Target, a flavin reductase-like domain-containing protein from Alphaproteobacteria: MGTFATGVCVVCARNAYGEAIGMTVNSFSSVSLDPPLVLVCLGEESPRAQAIINAGKFSISMLGETQLGISNHFALPGQGLAGEGMLKDGQSTTPIVPNAASVVECEVETQYPGGDHVILIGRVTHLETNVDVGPLIYYRGAYRKLNGEV

Starting antibody Fv: VH: EVQLQQSGPGLVKPSQTLSLTCAISGDSASIYGDTLNWIRQSPSRGLEWLGRTNGAEEPYNDYAVSVKSRITINPDTSKNQFSLQLNSVTPEDTAVYYCARSTVDPFSRSGPLGLDVWGQGTMVTVSS VL: QAVVTQPASVSGSPGQSITISCTGTSSDVGRLDYVSWYQQHPGKAPKLIIYEDSKRPSGISYRFSGSKSGNTASLTISGLQAEDEANYYCSSDSREISFGGGTKVTVL

Here is the predicted structure of the unmutated complex.
């Protein structure tokens, strides 16, 4: 059930083989301003989730309204390997989605169990916002974009 | 239930372009939320995945290396369809062609993430 | 690219269990990713019966089960029935999808 509208994010890291991977989620939340902390929730049994945690650092790219193709790609089952040109190095060399609405780069701070998910806490080391890019929204089982201000 | 209906010619001459279309119908599904794939099957090579598109407006297509130089997959959201074009065909491209989709659940909800809906298949013969 | 190998045929009697193997290459390049299994009756399109190594789509009998260990995946059909006679394909689901050569199941 998707009656709670969310943004759409891709969590990126390098796996143990040095390959850039991504995982589509909507479980992003801010946690703290000082220290700057965020969270994402990752499926506990996903091999990508474990690879991201083991990498020790990761990024969260909040996708723009034209980026549903990237969202679908990183939602596919498998290792989450990027196609050519889908990811680039961020400021910490962690992979990021180019031209996203915003990007945070994080070091893993800690993790908590959350049933069938892991709550991953990230300490933000870099932040970039692209003010001209509207966000990709997920609501009621479909991708959406913002229409206007109320 | 979602259904995929294929259309296109069954005979193509060598060196020409094979063109097939797959229409999506049924419930409220659209091509925005699915990966949309083309697969072919021949007695000599079995099932062979050719490629997919991941969206409608800026698709990030993935193509099999074996056909990458000759293949294009295009979504058409206004018609709820997607197409295959395979250039410069030879008799080795003779096969039954299938379209198939995966309903991507982007947020780890239950649901089939494999190729769960297939078209009926189109036999394409490449011959003079 | 992964090369995915299946036996050409497997047979069993009604009521028995059979297992079909699906093996990637042993190198890092050819390792299996997530595995799907498809059943195909003559003249029909393939039908998804297992995805993500071991999950069943809605409507698929519990007699079908999938597993993966290392670089080998297995499809087990328990309580074999005449209608299970078909070709079965595994796939390694990565950036590309790589199908095995298929296994003909014969019910004796």
């Amino acid at each position: 059930m998707g009656t709670f509208a969310t943004g759409v994010c891709v969590v990126c890291a390098r796996n143990a083989y040095g390959e850039a991977i991504g995982m589509t989620v909507n479980s992003f939340s801010s946690v703290s301003l000082d220290p700057p902390l965020v969270l994402v929730c990752l499926g506990e049994e996903s091999p990508r989730a474990q690879a991201i945690i083991n990498a020790g650092k990761f990024s969260i790219s909040m996708l723009g309204e034209t980026q549903l193709g990237i969202s679908n790609h990183f939602a596919l089952p498998g290792q989450g390997l990027a196609g050519e040109g889908m990811l680039k190095d961020g400021q910490s060399t962690t992979p990021i989605v180019p031209n996203a609405a915003s990007v945070v780069e994080c070091e893993v701070e800690t993790q908590y169990p959350g049933g069938d998910h892991v709550i991953l806490i990230g300490r933000v080391t870099h932040l970039e916002t692209n003010v001209d890019v509207g966000p990709l929204i997920y609501y009621r089982g479909a991708y959406r974009k913002l229409n206007g201000e109320v | 239930e979602v259904q995929l209906q294929q259309s296109g010619p069954g005979l193509v001459k060598p060196s020409q372009t094979l063109s097939l279309t797959c229409a999506i119908s049924g419930d409220s599904a659209s091509i925005y939320g699915d990966t949309l794939n083309w697969i072919r099957q021949s007695p000599s090579r079995g099932l062979e995945w050719l490629g997919r598109t991941n969206g409608a407006e800026e698709p990030y297509n993935d193509y099999a290396v074996s056909v990458k130089s000759r293949i294009t997959i295009n979504p058409d959201t206004s018609k709820n369809q997607f197409s295959l074009q395979l250039n410069s065909v030879t008799p080795e491209d003779t096969a039954v062609y299938y379209c198939a989709r995966s309903t991507v659940d982007p947020f780890s909800r239950s649901g089939p993430l494999g190729l769960d809906v297939w078209g009926q298949g189109t036999m394409v013969t490449v011959s003079s | 690219q992964a090369v995915v190998t299946q036996p050409a045929s497997v047979s069993g009697s009604p009521g028995q269990s059979i297992t079909i193997s699906c093996t990637g290459t042993s190198s890092d390049v050819g390792r299996l990713d997530y595995v799907s299994w498809y059943q195909q009756h003559p003249g029909k399109a393939p039908k998804l019966i297992i995805y993500e190594d071991s999950k069943r789509p809605s409507g698929i009998s519990y007699r079908f089960s999938g597993s993966k260990s290392g670089n080998t995946a297995s499809l087990t059909i328990s309580g074999l029935q005449a209608e299970d006679e078909a070709n079965y394909y595994c796939s390694s689901d990565s950036r590309e999808i790589s199908f095995g050569g298929g296994t003909k199941v014969t019910v004796l």

Binder residues carry H: (heavy) or L: (light) and are numbered sequentially along each chain, not by an antibody scheme; unprefixed residues are the target's. All structures and effects here were computed at the binding interface, not measured.

The starting site centred on the target helix bearing G69, I70, N72 and H73, met mainly by CDR-H1 and CDR-H2. The light chain lay against the following loop at P77 to Q79, while H:F107 in CDR-H3 reached a patch formed by V8, T24, V25, N26 and Y138. The starting design was the first reference.

## Variant 1

With H:D34E, H:Y60I and L:Y34R, predicted affinity was higher. In CDR-H2, isoleucine covered G69, I70 and M86 as tyrosine had, suggesting that this largely nonpolar patch did not need a ring. H:E34 still only brushed N72, and L:R34 kept P77 but lost G78. A backbone hydrogen bond to N72 appeared at H:G33 as one from H:N54 disappeared. No single mutation could be credited, and all three entered the reference.

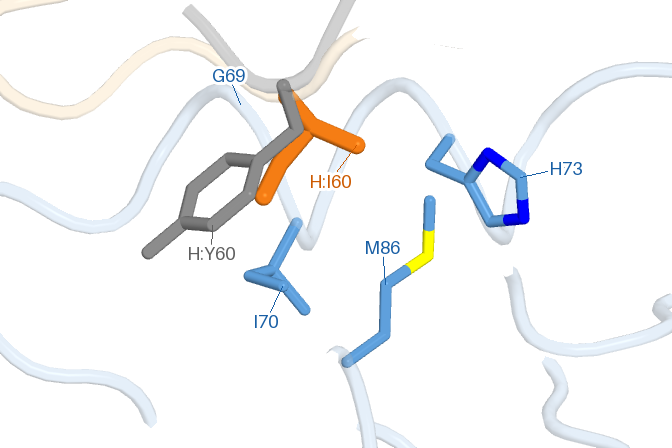
H:Y60I beside G69, I70, H73 and M86, with the old side chain gray, the new one orange and target residues blue. In every panel, a dashed line is a polar contact in that particular model; some don't hold up in repeat predictions, and the text doesn't count them.

## Variant 2

Computed binding went up with H:D105Y and H:R109E, both in CDR-H3. H:R109 had made no lasting contact, whereas glutamate formed a salt bridge with R48, hydrogen-bonded to S46 and packed against M23. Reversing the charge near a target arginine plausibly helped, although H:Y105 also settled against Y138 and the pose shifted. Both mutations were carried forward.

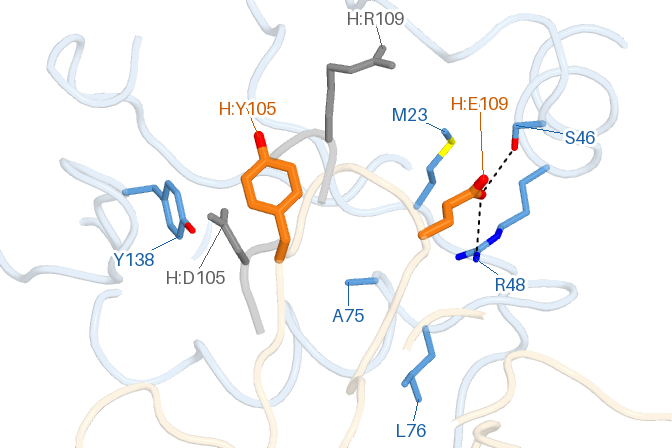
H:R109E and H:D105Y with M23, S46, R48, A75, L76 and Y138, the old binder overlaid on the new pose.

## Variant 3

H:P112T and L:S94G left predicted affinity about the same. H:P112 had rested on L76, which threonine only grazed, and L:94 had no regular contact in either form. The proline's packing therefore seemed dispensable. The reference was unchanged.

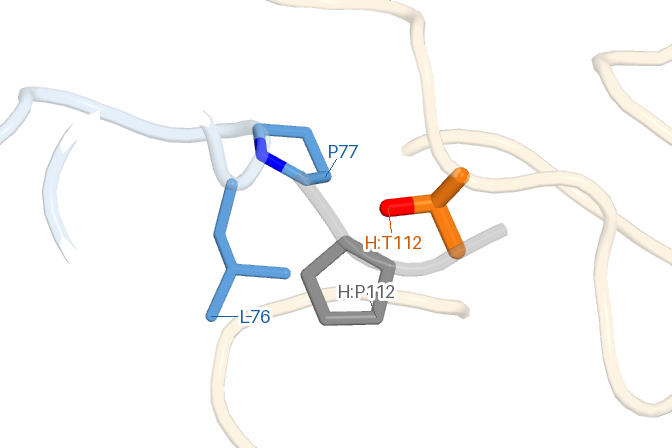
H:P112T near L76 and P77, the old binder overlaid on the new pose.

## Variant 4

The variant carrying H:E58S, H:F107Y, H:P112K and L:D33T was expected to be a weaker binder. H:Y107 barely reached the patch that phenylalanine had filled, perhaps because its hydroxyl was hard to accommodate there. H:S58 lost the hydrogen bond to T66, H:K112 left L76, and L:T33 gave up a marginal contact with P77. New hydrogen bonds to N72 and Y143 apparently did not compensate, and the set was dropped.

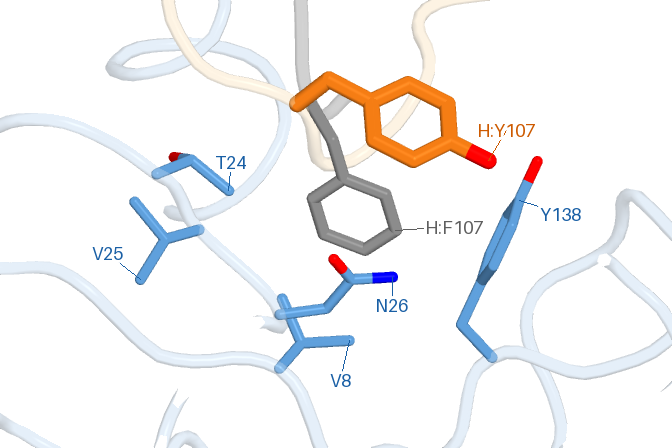
H:F107Y with V8, T24, V25, N26 and Y138.

## Variant 5

Together, H:Y32I, H:P112T, H:G114L and H:L115M were expected to enhance affinity. The mutated side chains explained little: H:I32 gave up tyrosine's contacts with E65, L68, Y143 and K145, H:T112 only skimmed A75 and P77, and H:114 and H:115 stayed off the target. The pose shifted, however, bringing hydrogen bonds from the H:G33 backbone and H:T35 to N72, and from H:N54 to the G69 backbone. The gain may have come from this reseating on the helix. The variant became the reference.

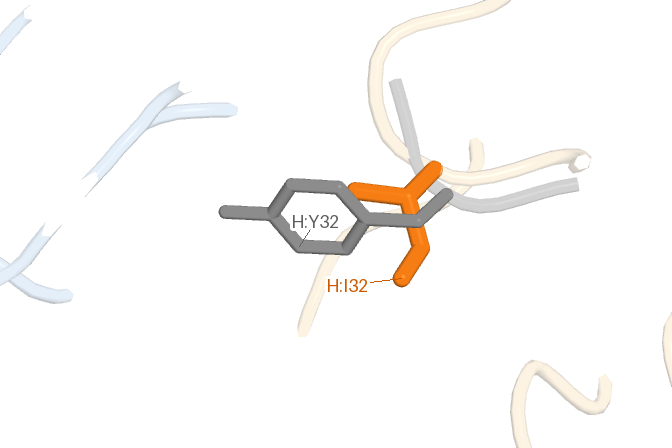
H:Y32I, the old binder overlaid on the new pose, with no target residue close enough to draw.

## Variant 6

L:R95Y made no appreciable difference to computed binding. This CDR-L3 arginine had formed a salt bridge with E19 and leaned on L81; tyrosine kept L81 and exchanged the bridge for packing against H73. The two arrangements seemed comparable, and the reference kept arginine.

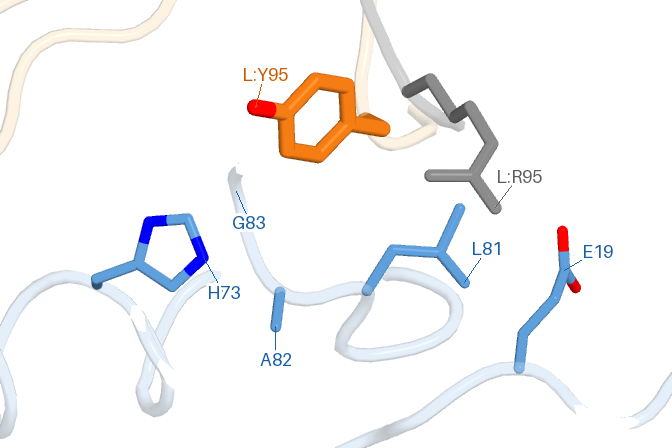
L:R95Y among E19, H73, L81, A82 and G83.

## Variant 7

Predicted affinity held level with H:N54V and L:D33N. Valine stayed against N72 but could not make asparagine's side-chain hydrogen bonds, and the bonds to G69 and N72 went. L:N33 lost G78, while H:G33, H:E57 and H:E58 also lost polar contacts. The contacts did not explain why this cost so little. Neither mutation was kept.

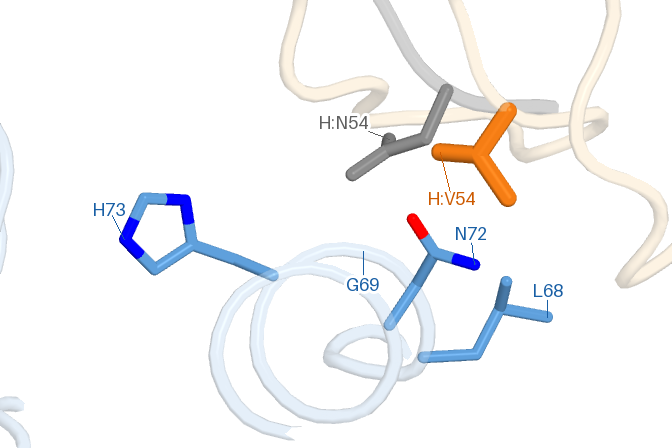
H:N54V beside L68, G69, N72 and H73.

## Variant 8

Computed binding fell sharply with H:G33D, H:E58D, H:F107L and H:T112S. H:D33 lay against Y143 and lacked glycine's backbone bond to N72, and the H:T35 bond to N72 and H:N54 bond to G69 vanished too. The shorter H:D58 no longer reached T66, and H:L107 held most of its patch but lost V8. H:S112 gained a hydrogen bond to the A75 backbone. A loosened hold on the helix was a plausible cause, though no mutation was isolated. The reference stood.

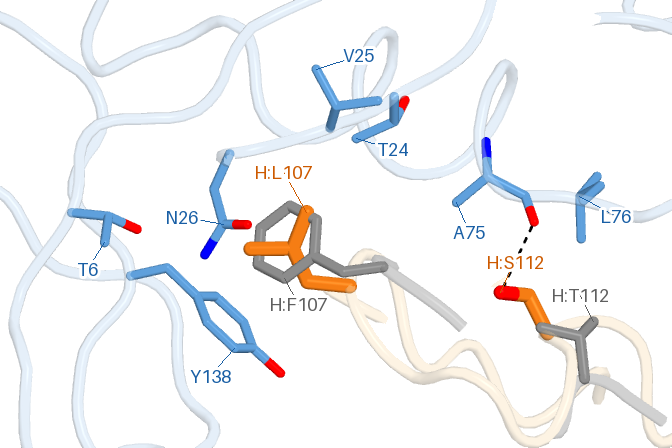
H:F107L and H:T112S with T6, T24, V25, N26, A75, L76 and Y138.

## Variant 9

H:I60V with L:D33M was expected to bind much like the reference. Valine retained isoleucine's contacts with G69, I70, H73 and M86, so a smaller branched side chain appeared sufficient. L:M33 exchanged packing at G78 for a glancing contact with Q79. The pair was not adopted.

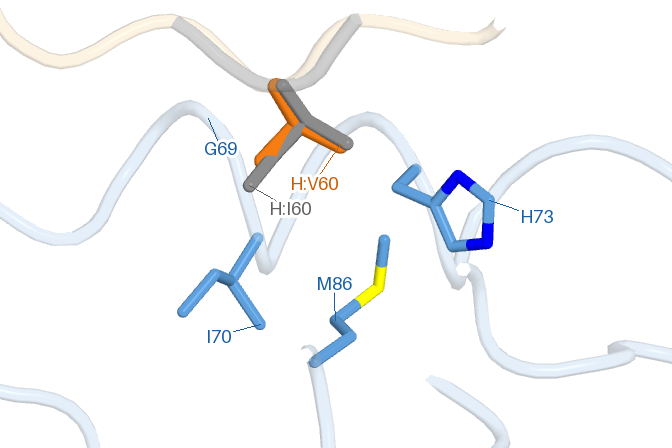
H:I60V against G69, I70, H73 and M86.

## Variant 10

On its own, H:G33S lowered predicted affinity. Serine preserved the backbone bond to N72 and added packing against Y143, but nearby H:T35 lost its hydrogen bond to N72. Even a small side chain here seemed to disturb how CDR-H1 sat on the helix, so glycine stayed.

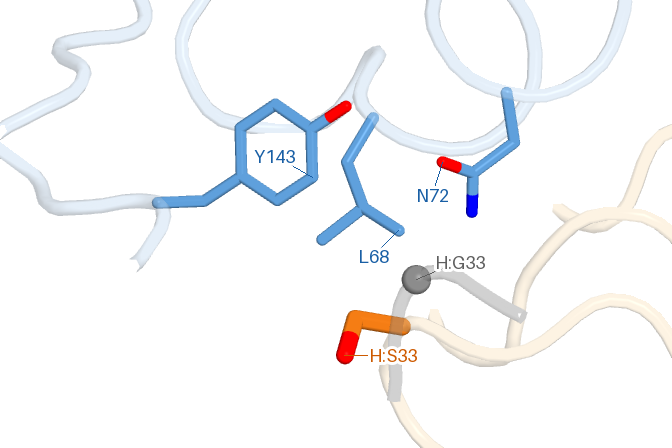
H:G33S with L68, N72 and Y143.

## Variant 11

The combination of H:G33N, H:E34Q, L:R31G and L:R34F was expected to reduce affinity. H:N33 lacked the backbone bond to N72, H:Q34 drifted from that residue, and the H:T35 bond disappeared again, as with both earlier replacements of H:G33. In CDR-L1, L:G31 lost arginine's hydrogen bond to Q79, and L:F34 kept P77 without G78. Either chain could have contributed, and nothing was carried forward.

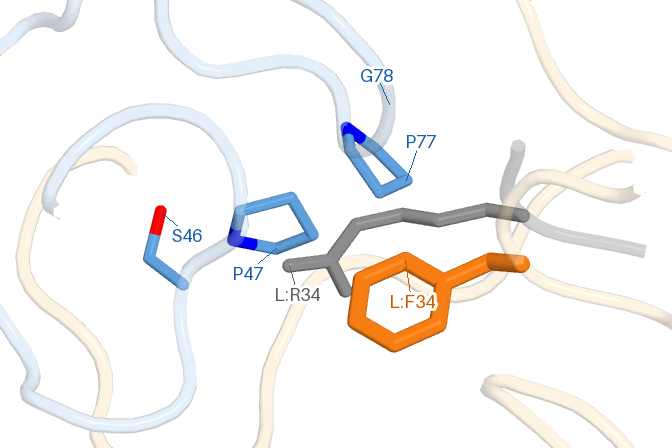
L:R34F near S46, P47, P77 and G78.

## Variant 12

Computed binding was essentially unchanged by H:I60Y, H:S108A, H:E109D and L:R34Y. Aspartate kept both the R48 salt bridge and the S46 hydrogen bond, suggesting that charge mattered more than length at H:109. H:A108 just reached A75, H:Y60 lost H73, and L:Y34 added P47. Restoring both starting tyrosines without an evident penalty left their part in variant 1 uncertain. The reference was retained.

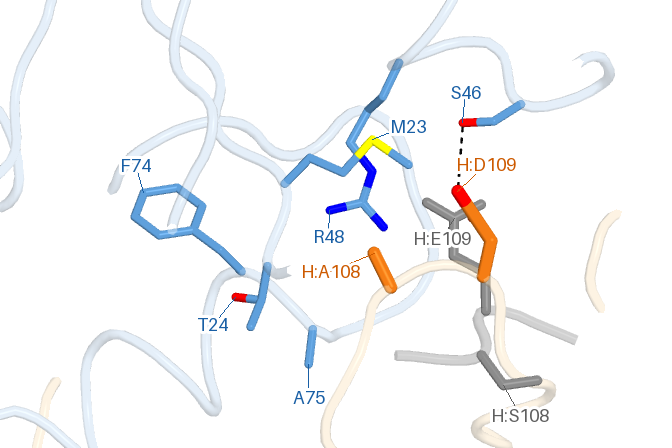
H:E109D and H:S108A with M23, T24, S46, R48, F74 and A75.

## Variant 13

H:N54Q was expected to give a weaker binder. Glutamine still lay against N72 but made neither of asparagine's hydrogen bonds; H:T35 also lost its bond to N72, and H:I60 lost H73. Since the compact valine had been tolerated in variant 7, the extra length may have mattered more than the missing bonds at H:54. Asparagine was kept.

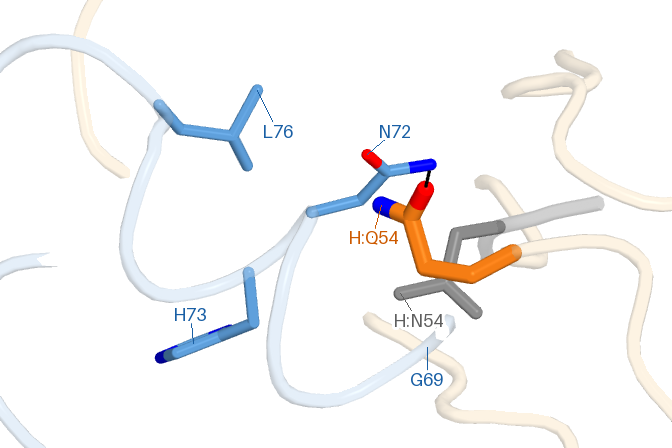
H:N54Q beside G69, N72, H73 and L76.

## Variant 14

Predicted affinity was lower with H:G55S, H:F107N and H:E109I. The small, polar H:N107 only skimmed T24, V25 and N26, and H:I109, with no carboxylate, lost both S46 and R48. H:S55 grazed L68 as glycine had. Losing two CDR-H3 anchors probably contributed, though CDR-H2 also shed polar contacts. The variant was set aside.

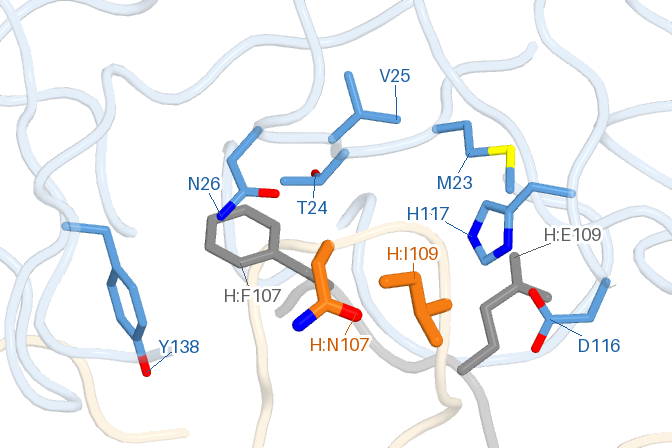
H:F107N and H:E109I with M23, T24, V25, N26, D116, H117 and Y138.

## Variant 15

Computed binding went down with H:R52Y. This CDR-H2 arginine had made only faint contact with L76, whereas tyrosine packed against it and hydrogen-bonded to H73. These added contacts did not account for the decline, and the reference kept arginine.

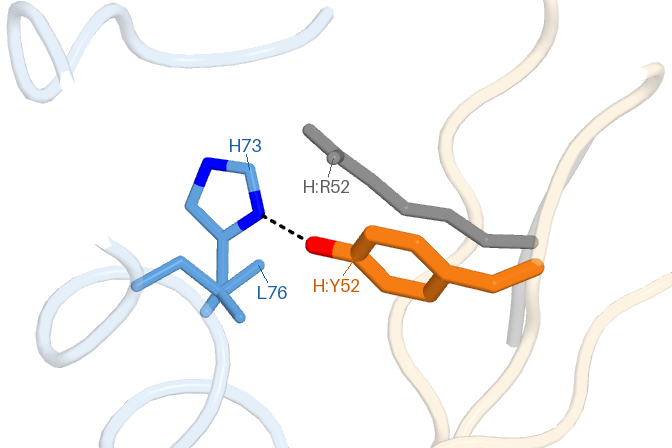
H:R52Y beside H73 and L76.

## Variant 16

H:E58R and L:D28T were expected to have little effect on affinity. Arginine still lay against T66 but lost glutamate's hydrogen bond, and neighbouring H:E57 lost its salt bridge with K145. L:28 made no persistent contact before or after. Both polar interactions seemed expendable, and the reference stayed as it was.

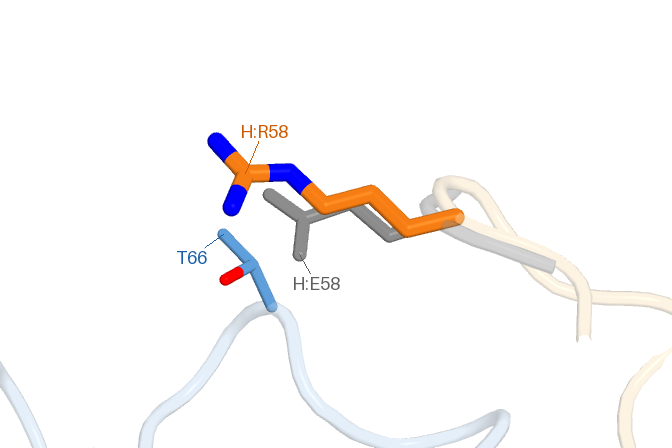
H:E58R next to T66.

## Variant 17

H:Y105D, which restored the starting residue, was expected to give a stronger binder. Tyrosine had lost its packing against Y138 in variant 5 and had no stable contact left; aspartate only brushed A75. The contacts offered no clear explanation, although an unpartnered ring may have suited the loop less well in this pose. The mutation was carried forward.

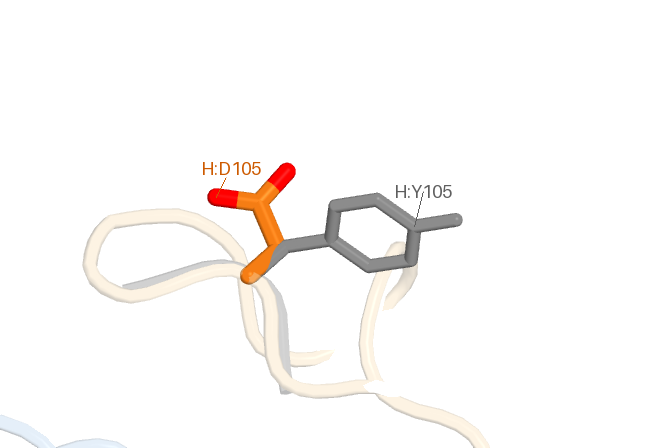
H:Y105D, with no target residue close enough to draw.

## The resulting design

Variant 17 was the best overall: VH: EVQLQQSGPGLVKPSQTLSLTCAISGDSASIIGETLNWIRQSPSRGLEWLGRTNGAEEPINDYAVSVKSRITINPDTSKNQFSLQLNSVTPEDTAVYYCARSTVDPFSESGTLLMDVWGQGTMVTVSS VL: QAVVTQPASVSGSPGQSITISCTGTSSDVGRLDRVSWYQQHPGKAPKLIIYEDSKRPSGISYRFSGSKSGNTASLTISGLQAEDEANYYCSSDSREISFGGGTKVTVL

It differed from the start by H:Y32I, H:D34E, H:Y60I, H:R109E, H:P112T, H:G114L, H:L115M and L:Y34R. Its predicted affinity was far higher, and its interface was modelled with confidence.

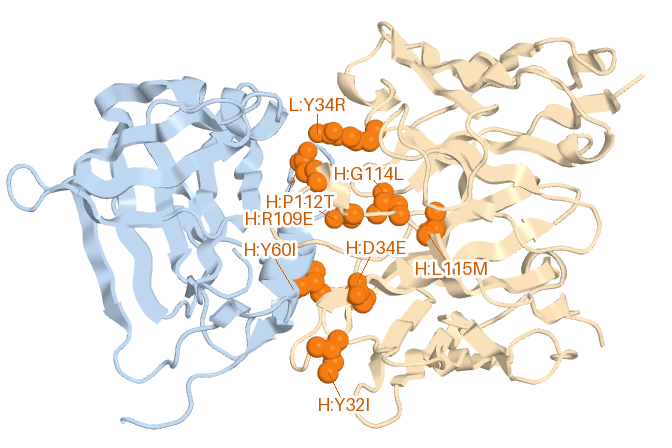
The final complex, target pale blue and binder pale orange, with side chains that differ from the start as orange spheres.

## What the predictions favored

On the helix, the predictions favored hydrogen bonds to N72 from the H:G33 backbone, H:T35 and H:N54. That meant glycine at H:33 and a compact residue at H:54. The adjoining G69, I70 and M86 surface accepted isoleucine, valine or tyrosine at H:60.

In CDR-H3, they favored phenylalanine at H:107, spanning V8, T24, V25, N26 and Y138, and an acidic residue of either length at H:109, facing R48. Every replacement of H:F107 came in a variant with lower predicted affinity, though always alongside other mutations. At the edge, L:34 met P77 with arginine or tyrosine, and H:58, L:33 and L:95 tolerated some changes of chemistry.

The predictions argued against a side chain at H:33, glutamine at H:54, tyrosine at H:52 and, in the final pose, tyrosine at H:105. Extra contacts alone did not reliably raise computed binding, particularly when they came at the expense of the hydrogen bonds around N72.